# Side-chain replacements in a nanobody designed against a Thermodesulfobacterium DUF2250 protein

Target, a DUF2250 domain-containing protein: MSKTSLPWEKLDHKDWEILKDLYKDGADCAKFIARRFGWDLKETIEKLKKLEKEKFLKRVKGRFAIIRGKLKHMNHTYYEVTREVKLYFRRSKYSFKRS

Starting nanobody (VHH): QVQLQESGGGLVQAGGSLTLSCAVSGLTSSIDTMGWFRQAPGKEREFVAAISWSDGSTYYTDSVKGRFTISRDNAKNTVFLQMNSLKPEDTAVYYCAAGPVPFEPFVRRRNVYAYWGQGTQVTVSS

The site combines the target's helical residues W8, E9, H13, W16, E17, K20 and Y88 with loop residues such as Y94. From the nanobody's CDR1, S30 and D32 make polar contacts with target E17 and K20, while CDR3 lies against the aromatic side chains. Both chains are numbered sequentially, without an antibody numbering scheme.

Every statement about binding derives from a prediction of the interface, so structures and outcomes alike are computed, not measured. Each variant is made from, and compared with, the best design up to that point, called the parent sequence.

## 1. F103W

The CDR3 replacement F103W is predicted to be tolerated, with no real change in rank. F103 only grazes target Y88, whereas the larger tryptophan rests against both Y88 and S92. The added contact brings no evident benefit, and the parent sequence keeps F103.

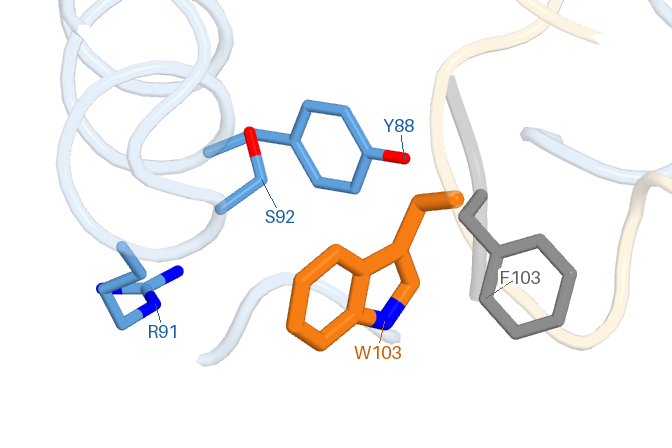
F103W beside target Y88, R91 and S92, with the old side chain in gray, the new one in orange and target residues in blue. Here and below, any dashes link polar atoms that lie close in one sampled model; the discussion ignores those that don't recur across predictions.

## 2. V101F

With V101F in CDR3, the variant ranks lower and is set aside. V101 sits against target W16, and with phenylalanine there the complex cannot be modelled with confidence. The space beside W16 may suit a compact branched side chain and be too tight for a ring.

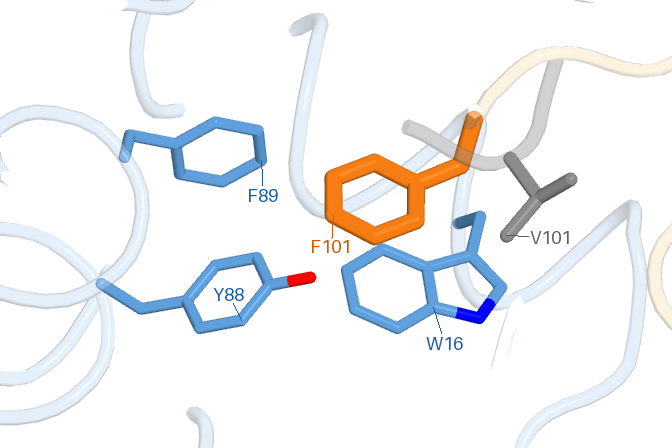
V101F with target W16, Y88 and F89.

## 3. V112I and Y113D

Together, V112I and Y113D in CDR3 are predicted to be severely damaging, and neither is kept. In the parent sequence, V112 lightly touches target L11, H13 and W16, and Y113 just reaches H13. The variant has no reliable placement on the target. Exchanging an aromatic ring for a carboxylate is the more drastic change, but this pair cannot show which replacement is responsible.

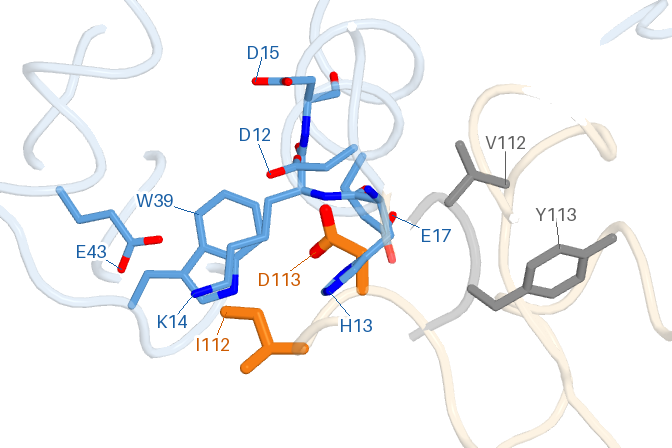
V112I and Y113D, laid onto the parent sequence's pose, with target D12, H13, K14, D15, E17, W39 and E43.

## 4. F106V

F106V in CDR3 is expected to hurt, so phenylalanine stays. F106 lies against an aromatic cluster formed by target W8, W16 and Y88. Valine is also hydrophobic but is probably too short to span these rings. That remains an inference, because the variant's binding geometry is uncertain.

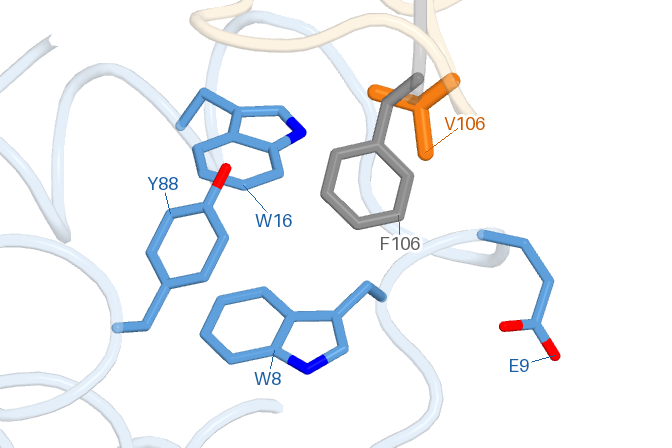
F106V with target W8, E9, W16 and Y88.

## 5. P100L

The P100L variant ranks far lower than the parent sequence and is discarded. In CDR3, P100 fits against target H13 and E17, and its backbone forms a hydrogen bond with K20. No dependable arrangement emerges with leucine. Proline's compact ring may both fit the available space and hold the backbone in position for that bond.

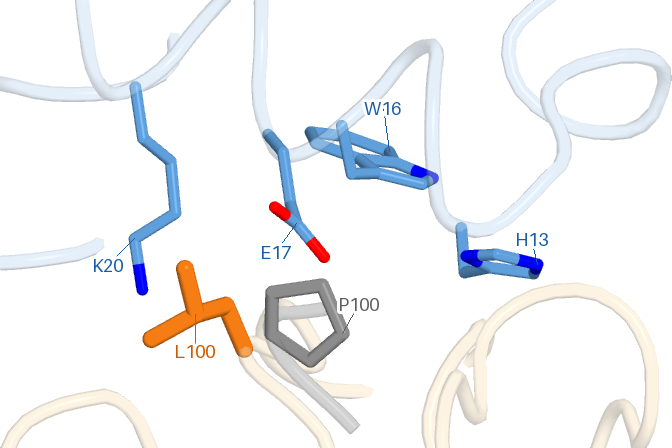
P100L with target H13, W16, E17 and K20.

## 6. S30Y and P102G

Combining S30Y in CDR1 with P102G in CDR3 leaves the rank about the same, and the parent sequence stands. Y30 gives up serine's hydrogen bond to target E17 but keeps the backbone bond to K20. It also lies along target K20, D21, K24 and F37 and forms hydrogen bonds with D21 and D25.

G102 loses proline's contacts with target W16 and Y94. The nanobody shifts, and its I31 meets target E17. The two replacements could be individually neutral or could offset each other.

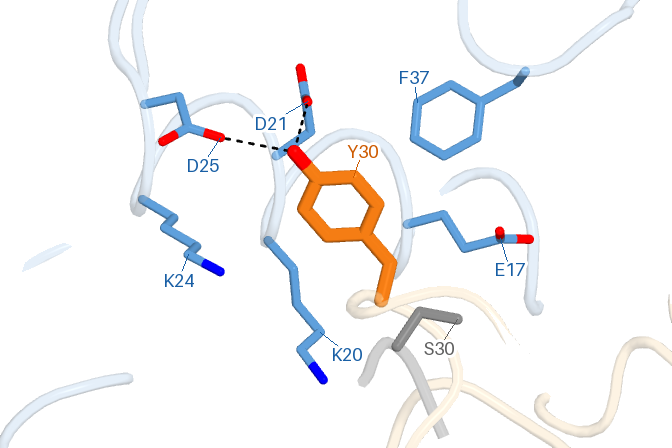
S30Y with target E17, K20, D21, K24, D25 and F37.

## 7. D32A

In CDR1, D32A is predicted to be highly damaging and is not adopted. D32 forms a salt bridge with target K20 and leans on Y94. Alanine has neither the charge nor the reach of aspartate, and the variant cannot be placed confidently. Losing the partner for the lysine's positive charge is a likely cause.

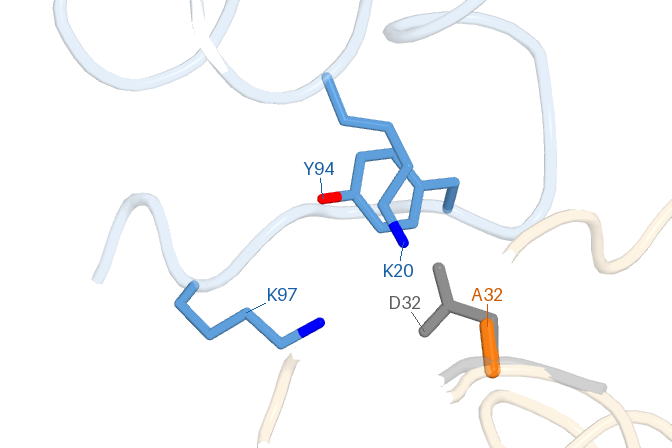
D32A, laid onto the parent sequence's pose, with target K20, Y94 and K97.

## 8. S57T

S57T in CDR2 ranks about level with the parent sequence, which retains serine. Neither side chain makes a persistent contact with the target, so an extra methyl group here presumably has little to act on.

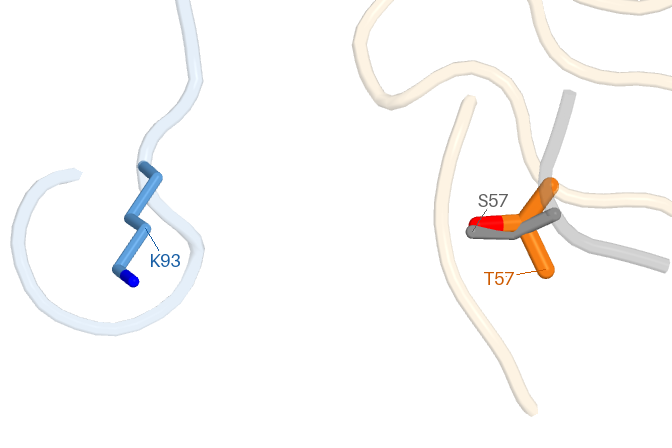
S57T with target K93.

## 9. P102S

P102S in CDR3 is predicted to be advantageous, and the variant becomes the parent sequence. Proline rests on target W16 and Y94, whereas serine only brushes Y94. The nanobody repositions, and its S30 now packs against target E17.

The local loss of contact does not explain the gain. Releasing proline's backbone constraint may let the loop settle more favorably. Glycine also releases it and gives no gain in variant 6, although S30Y complicates that comparison.

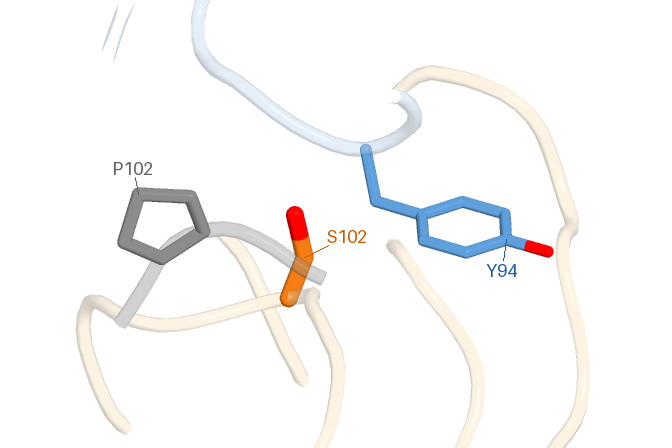
P102S with target Y94, the previous binder laid onto the new pose.

## 10. F106W

The CDR3 variant F106W ranks higher and is carried forward. In the current parent sequence, F106 contacts target W8, E9 and W16. Tryptophan preserves these contacts and adds a hydrogen bond to target Y88. An indole offers a broad aromatic face and an NH donor, which plausibly suits a cluster of rings bearing a tyrosine hydroxyl. This reading also fits the lower rank of valine here.

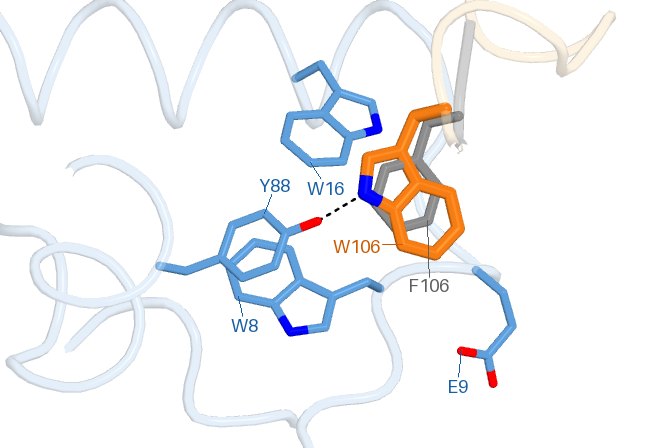
F106W with target W8, E9, W16 and Y88.

## 11. E104N and N111R

The CDR3 pair E104N and N111R is expected to hurt greatly and is dropped. N104 forms a hydrogen bond with target Y88, which E104 scarcely reaches. R111 keeps the main-chain bond with target H13, trades a hydrogen bond to the backbone of L11 for one to that of E9, and lies against K10 and D12.

The binding geometry also moves. Binder D32 regains its salt bridge with target K20, absent in the current parent sequence, but S30 loses its packing on target E17, F103 its packing on W16, and W106 its bond to Y88. These losses may outweigh the new contacts, though neither replacement can be singled out.

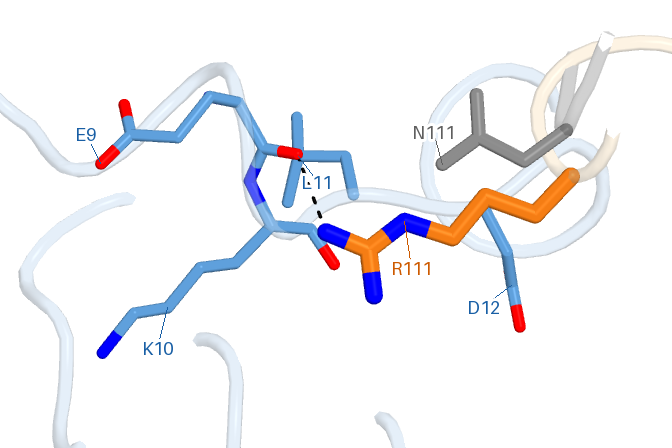
N111R with target E9, K10, L11 and D12.

## 12. N111Q

N111Q is predicted to be tolerated without improving the rank, so asparagine remains. Glutamine retains the hydrogen bonds to the backbone of target L11 and H13 and extends to that of E9, while binder F103 loses contact with target S92. The H13 bond joins two main chains, which may explain why it survives different side chains at position 111.

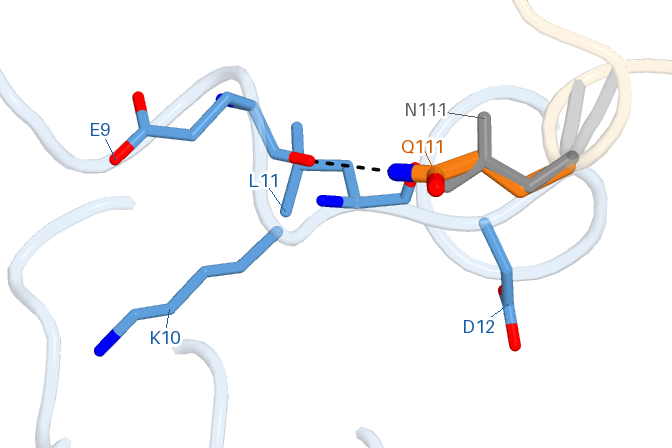
N111Q with target E9, K10, L11 and D12.

## 13. S54R and R109Y

S54R in CDR2 and R109Y in CDR3 are together expected to help, and both enter the parent sequence. S54 has no lasting target contact, and R54 only skims target K97. At position 109, a hydrogen bond to the backbone of target E9 gives way to tyrosine packing against that residue.

The salt bridge from binder D32 to target K20 also returns. It may contribute, although its return does not rescue variant 11. The gain cannot be assigned to either replacement alone.

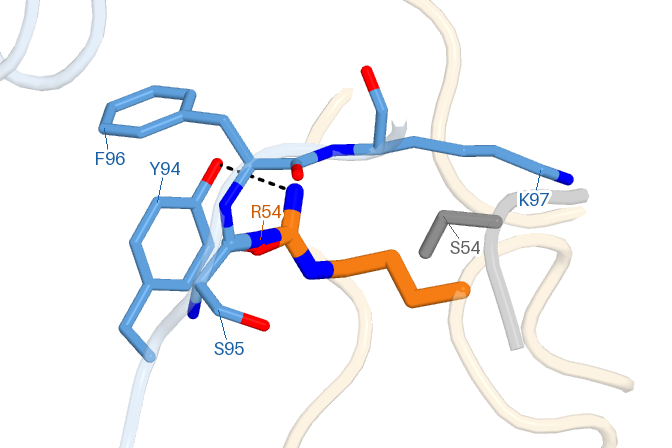
S54R with target Y94, S95, F96 and K97.

## 14. W106F and R110S

A variant carrying W106F and R110S in CDR3 ranks lower, leaving the parent sequence unchanged. F106 still touches target W8, E9, W16 and Y88 but lacks the hydrogen bond to Y88. Position 110 has no stable target contact with either side chain. Variant 10 makes the loss of tryptophan the likely explanation, though an indirect effect of R110S is not excluded.

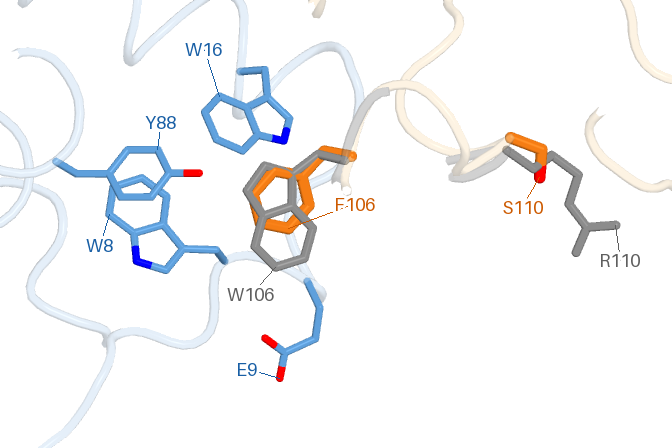
W106F and R110S with target W8, E9, W16 and Y88.

## 15. Y113L

Y113L in CDR3 is predicted to be strongly damaging and is rejected. Y113 makes only glancing contact with target H13, yet with leucine no convincing complex is obtained. So slight a contact does not account for the effect. The tyrosine may instead support the conformation of CDR3, which would also fit variant 3.

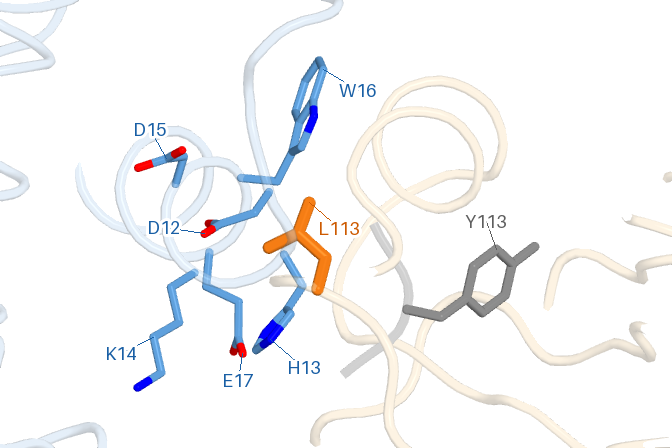
Y113L, laid onto the parent sequence's pose, with target D12, H13, K14, D15, W16 and E17.

## 16. E104M and Y113H

With E104M and Y113H in CDR3, the design ranks far lower, and neither replacement is retained. As before, position 104 grazes target Y88 and position 113 grazes target H13. Binder F103 even gains contact with target F89, and N111 with target D12. The contacts leave the drop unexplained. Variant 15 casts suspicion on the loss of Y113, but E104 is also replaced in the poorly ranked variant 11.

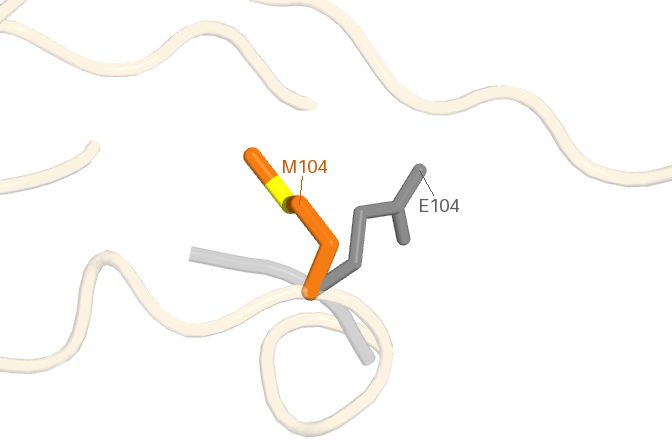
E104M, with no target residue close enough to be drawn.

## 17. S30K and Y109W

S30K in CDR1, paired with Y109W in CDR3, is expected to hurt severely and is not carried forward. In the parent sequence, S30 forms hydrogen bonds with target E17 and, through its backbone, K20, while Y109 rests on target E9. The variant's position is too uncertain to assign contacts. Lysine might seem a natural partner for E17, but either larger side chain could disturb the fit.

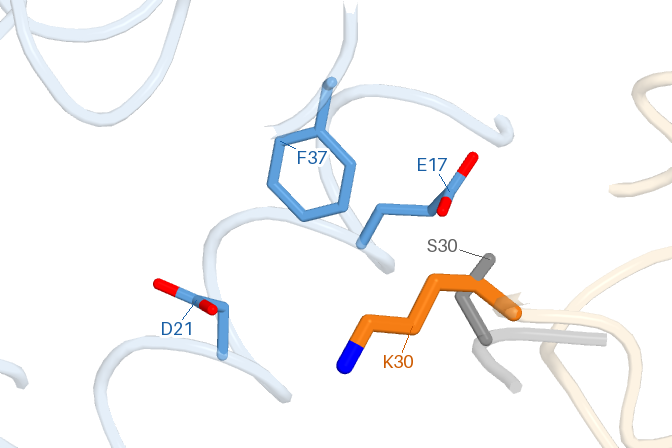
S30K, laid onto the parent sequence's pose, with target E17, D21 and F37.

## 18. A114I

The CDR3 replacement A114I ranks much lower, so alanine is kept. Its methyl group sits against target H13, and the isoleucine variant yields no trustworthy model of the complex. A bulkier, branched side chain probably crowds the histidine, which binder P100 and N111 also engage.

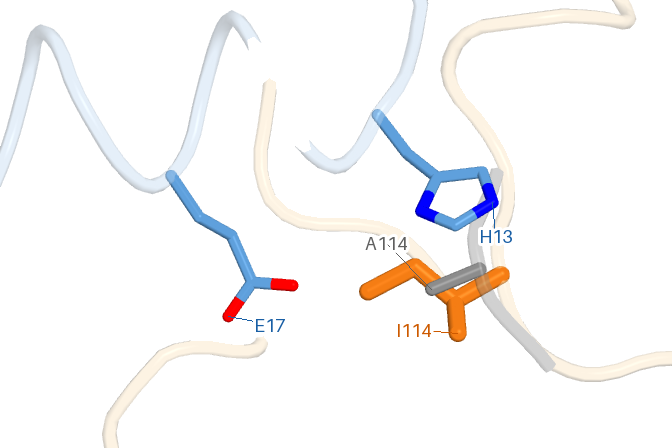
A114I with target H13 and E17.

## 19. D32R

D32R in CDR1 is predicted to be damaging, and the parent sequence keeps aspartate. D32 now makes a salt bridge with target K20 and a hydrogen bond with Y94. Arginine loses both and has only marginal contact with target K20 and S99. Together with D32A, this suggests that the position needs a negative charge facing the lysine.

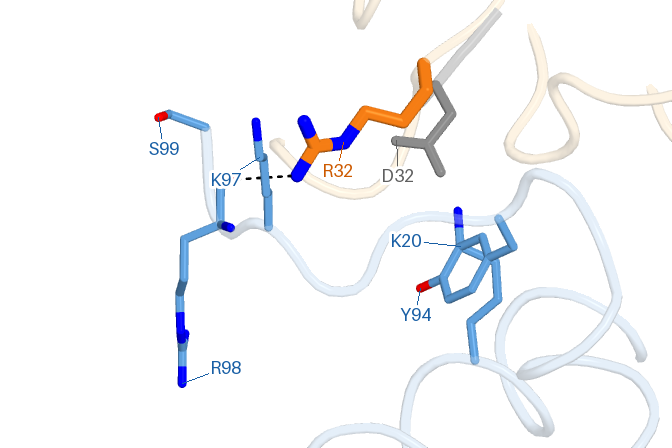
D32R with target K20, Y94, K97, R98 and S99.

## The resulting design

The best design overall is variant 13, which carries S54R, P102S, F106W and R109Y. It ranks far higher than the starting nanobody, and its interface is predicted with moderate confidence.

Final sequence: QVQLQESGGGLVQAGGSLTLSCAVSGLTSSIDTMGWFRQAPGKEREFVAAISWRDGSTYYTDSVKGRFTISRDNAKNTVFLQMNSLKPEDTAVYYCAAGPVSFEPWVRYRNVYAYWGQGTQVTVSS

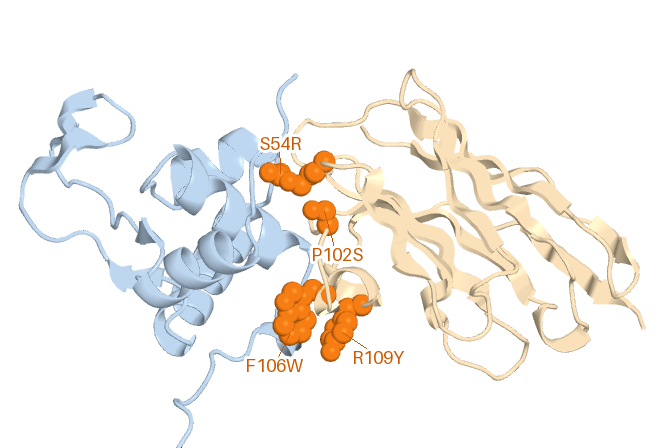
The whole final complex, with the target in pale blue, the binder in pale orange and the side chains that differ from the start as orange spheres.

## What the target favors in a binder

At the target's aromatic cluster, the predictions favor a large ring at binder position 106, with tryptophan the best of those tried: it covers target W8, E9 and W16 and forms a hydrogen bond with Y88. Binder V101, F103 and V112 complete the packing around target W16. On the polar side, the models favor acidic D32 opposite target K20 and retain S30 as a hydrogen-bond partner for E17. Around target H13, they prefer compact P100 and A114, alongside a main-chain bond from N111, where glutamine also serves.

At the margins, serine is preferred to proline at binder position 102, and R54 and Y109 are supported only as a pair. Y113 appears worth preserving despite its slight contact with the target.

The predictions argue against added bulk at binder positions 100, 101 and 114, a small side chain at 106, removal or reversal of the charge at 32, and replacement of the tyrosine at 113. They also give no reason to pursue extra contacts for their own sake, particularly where these come at the expense of the interactions around target W16 and Y88.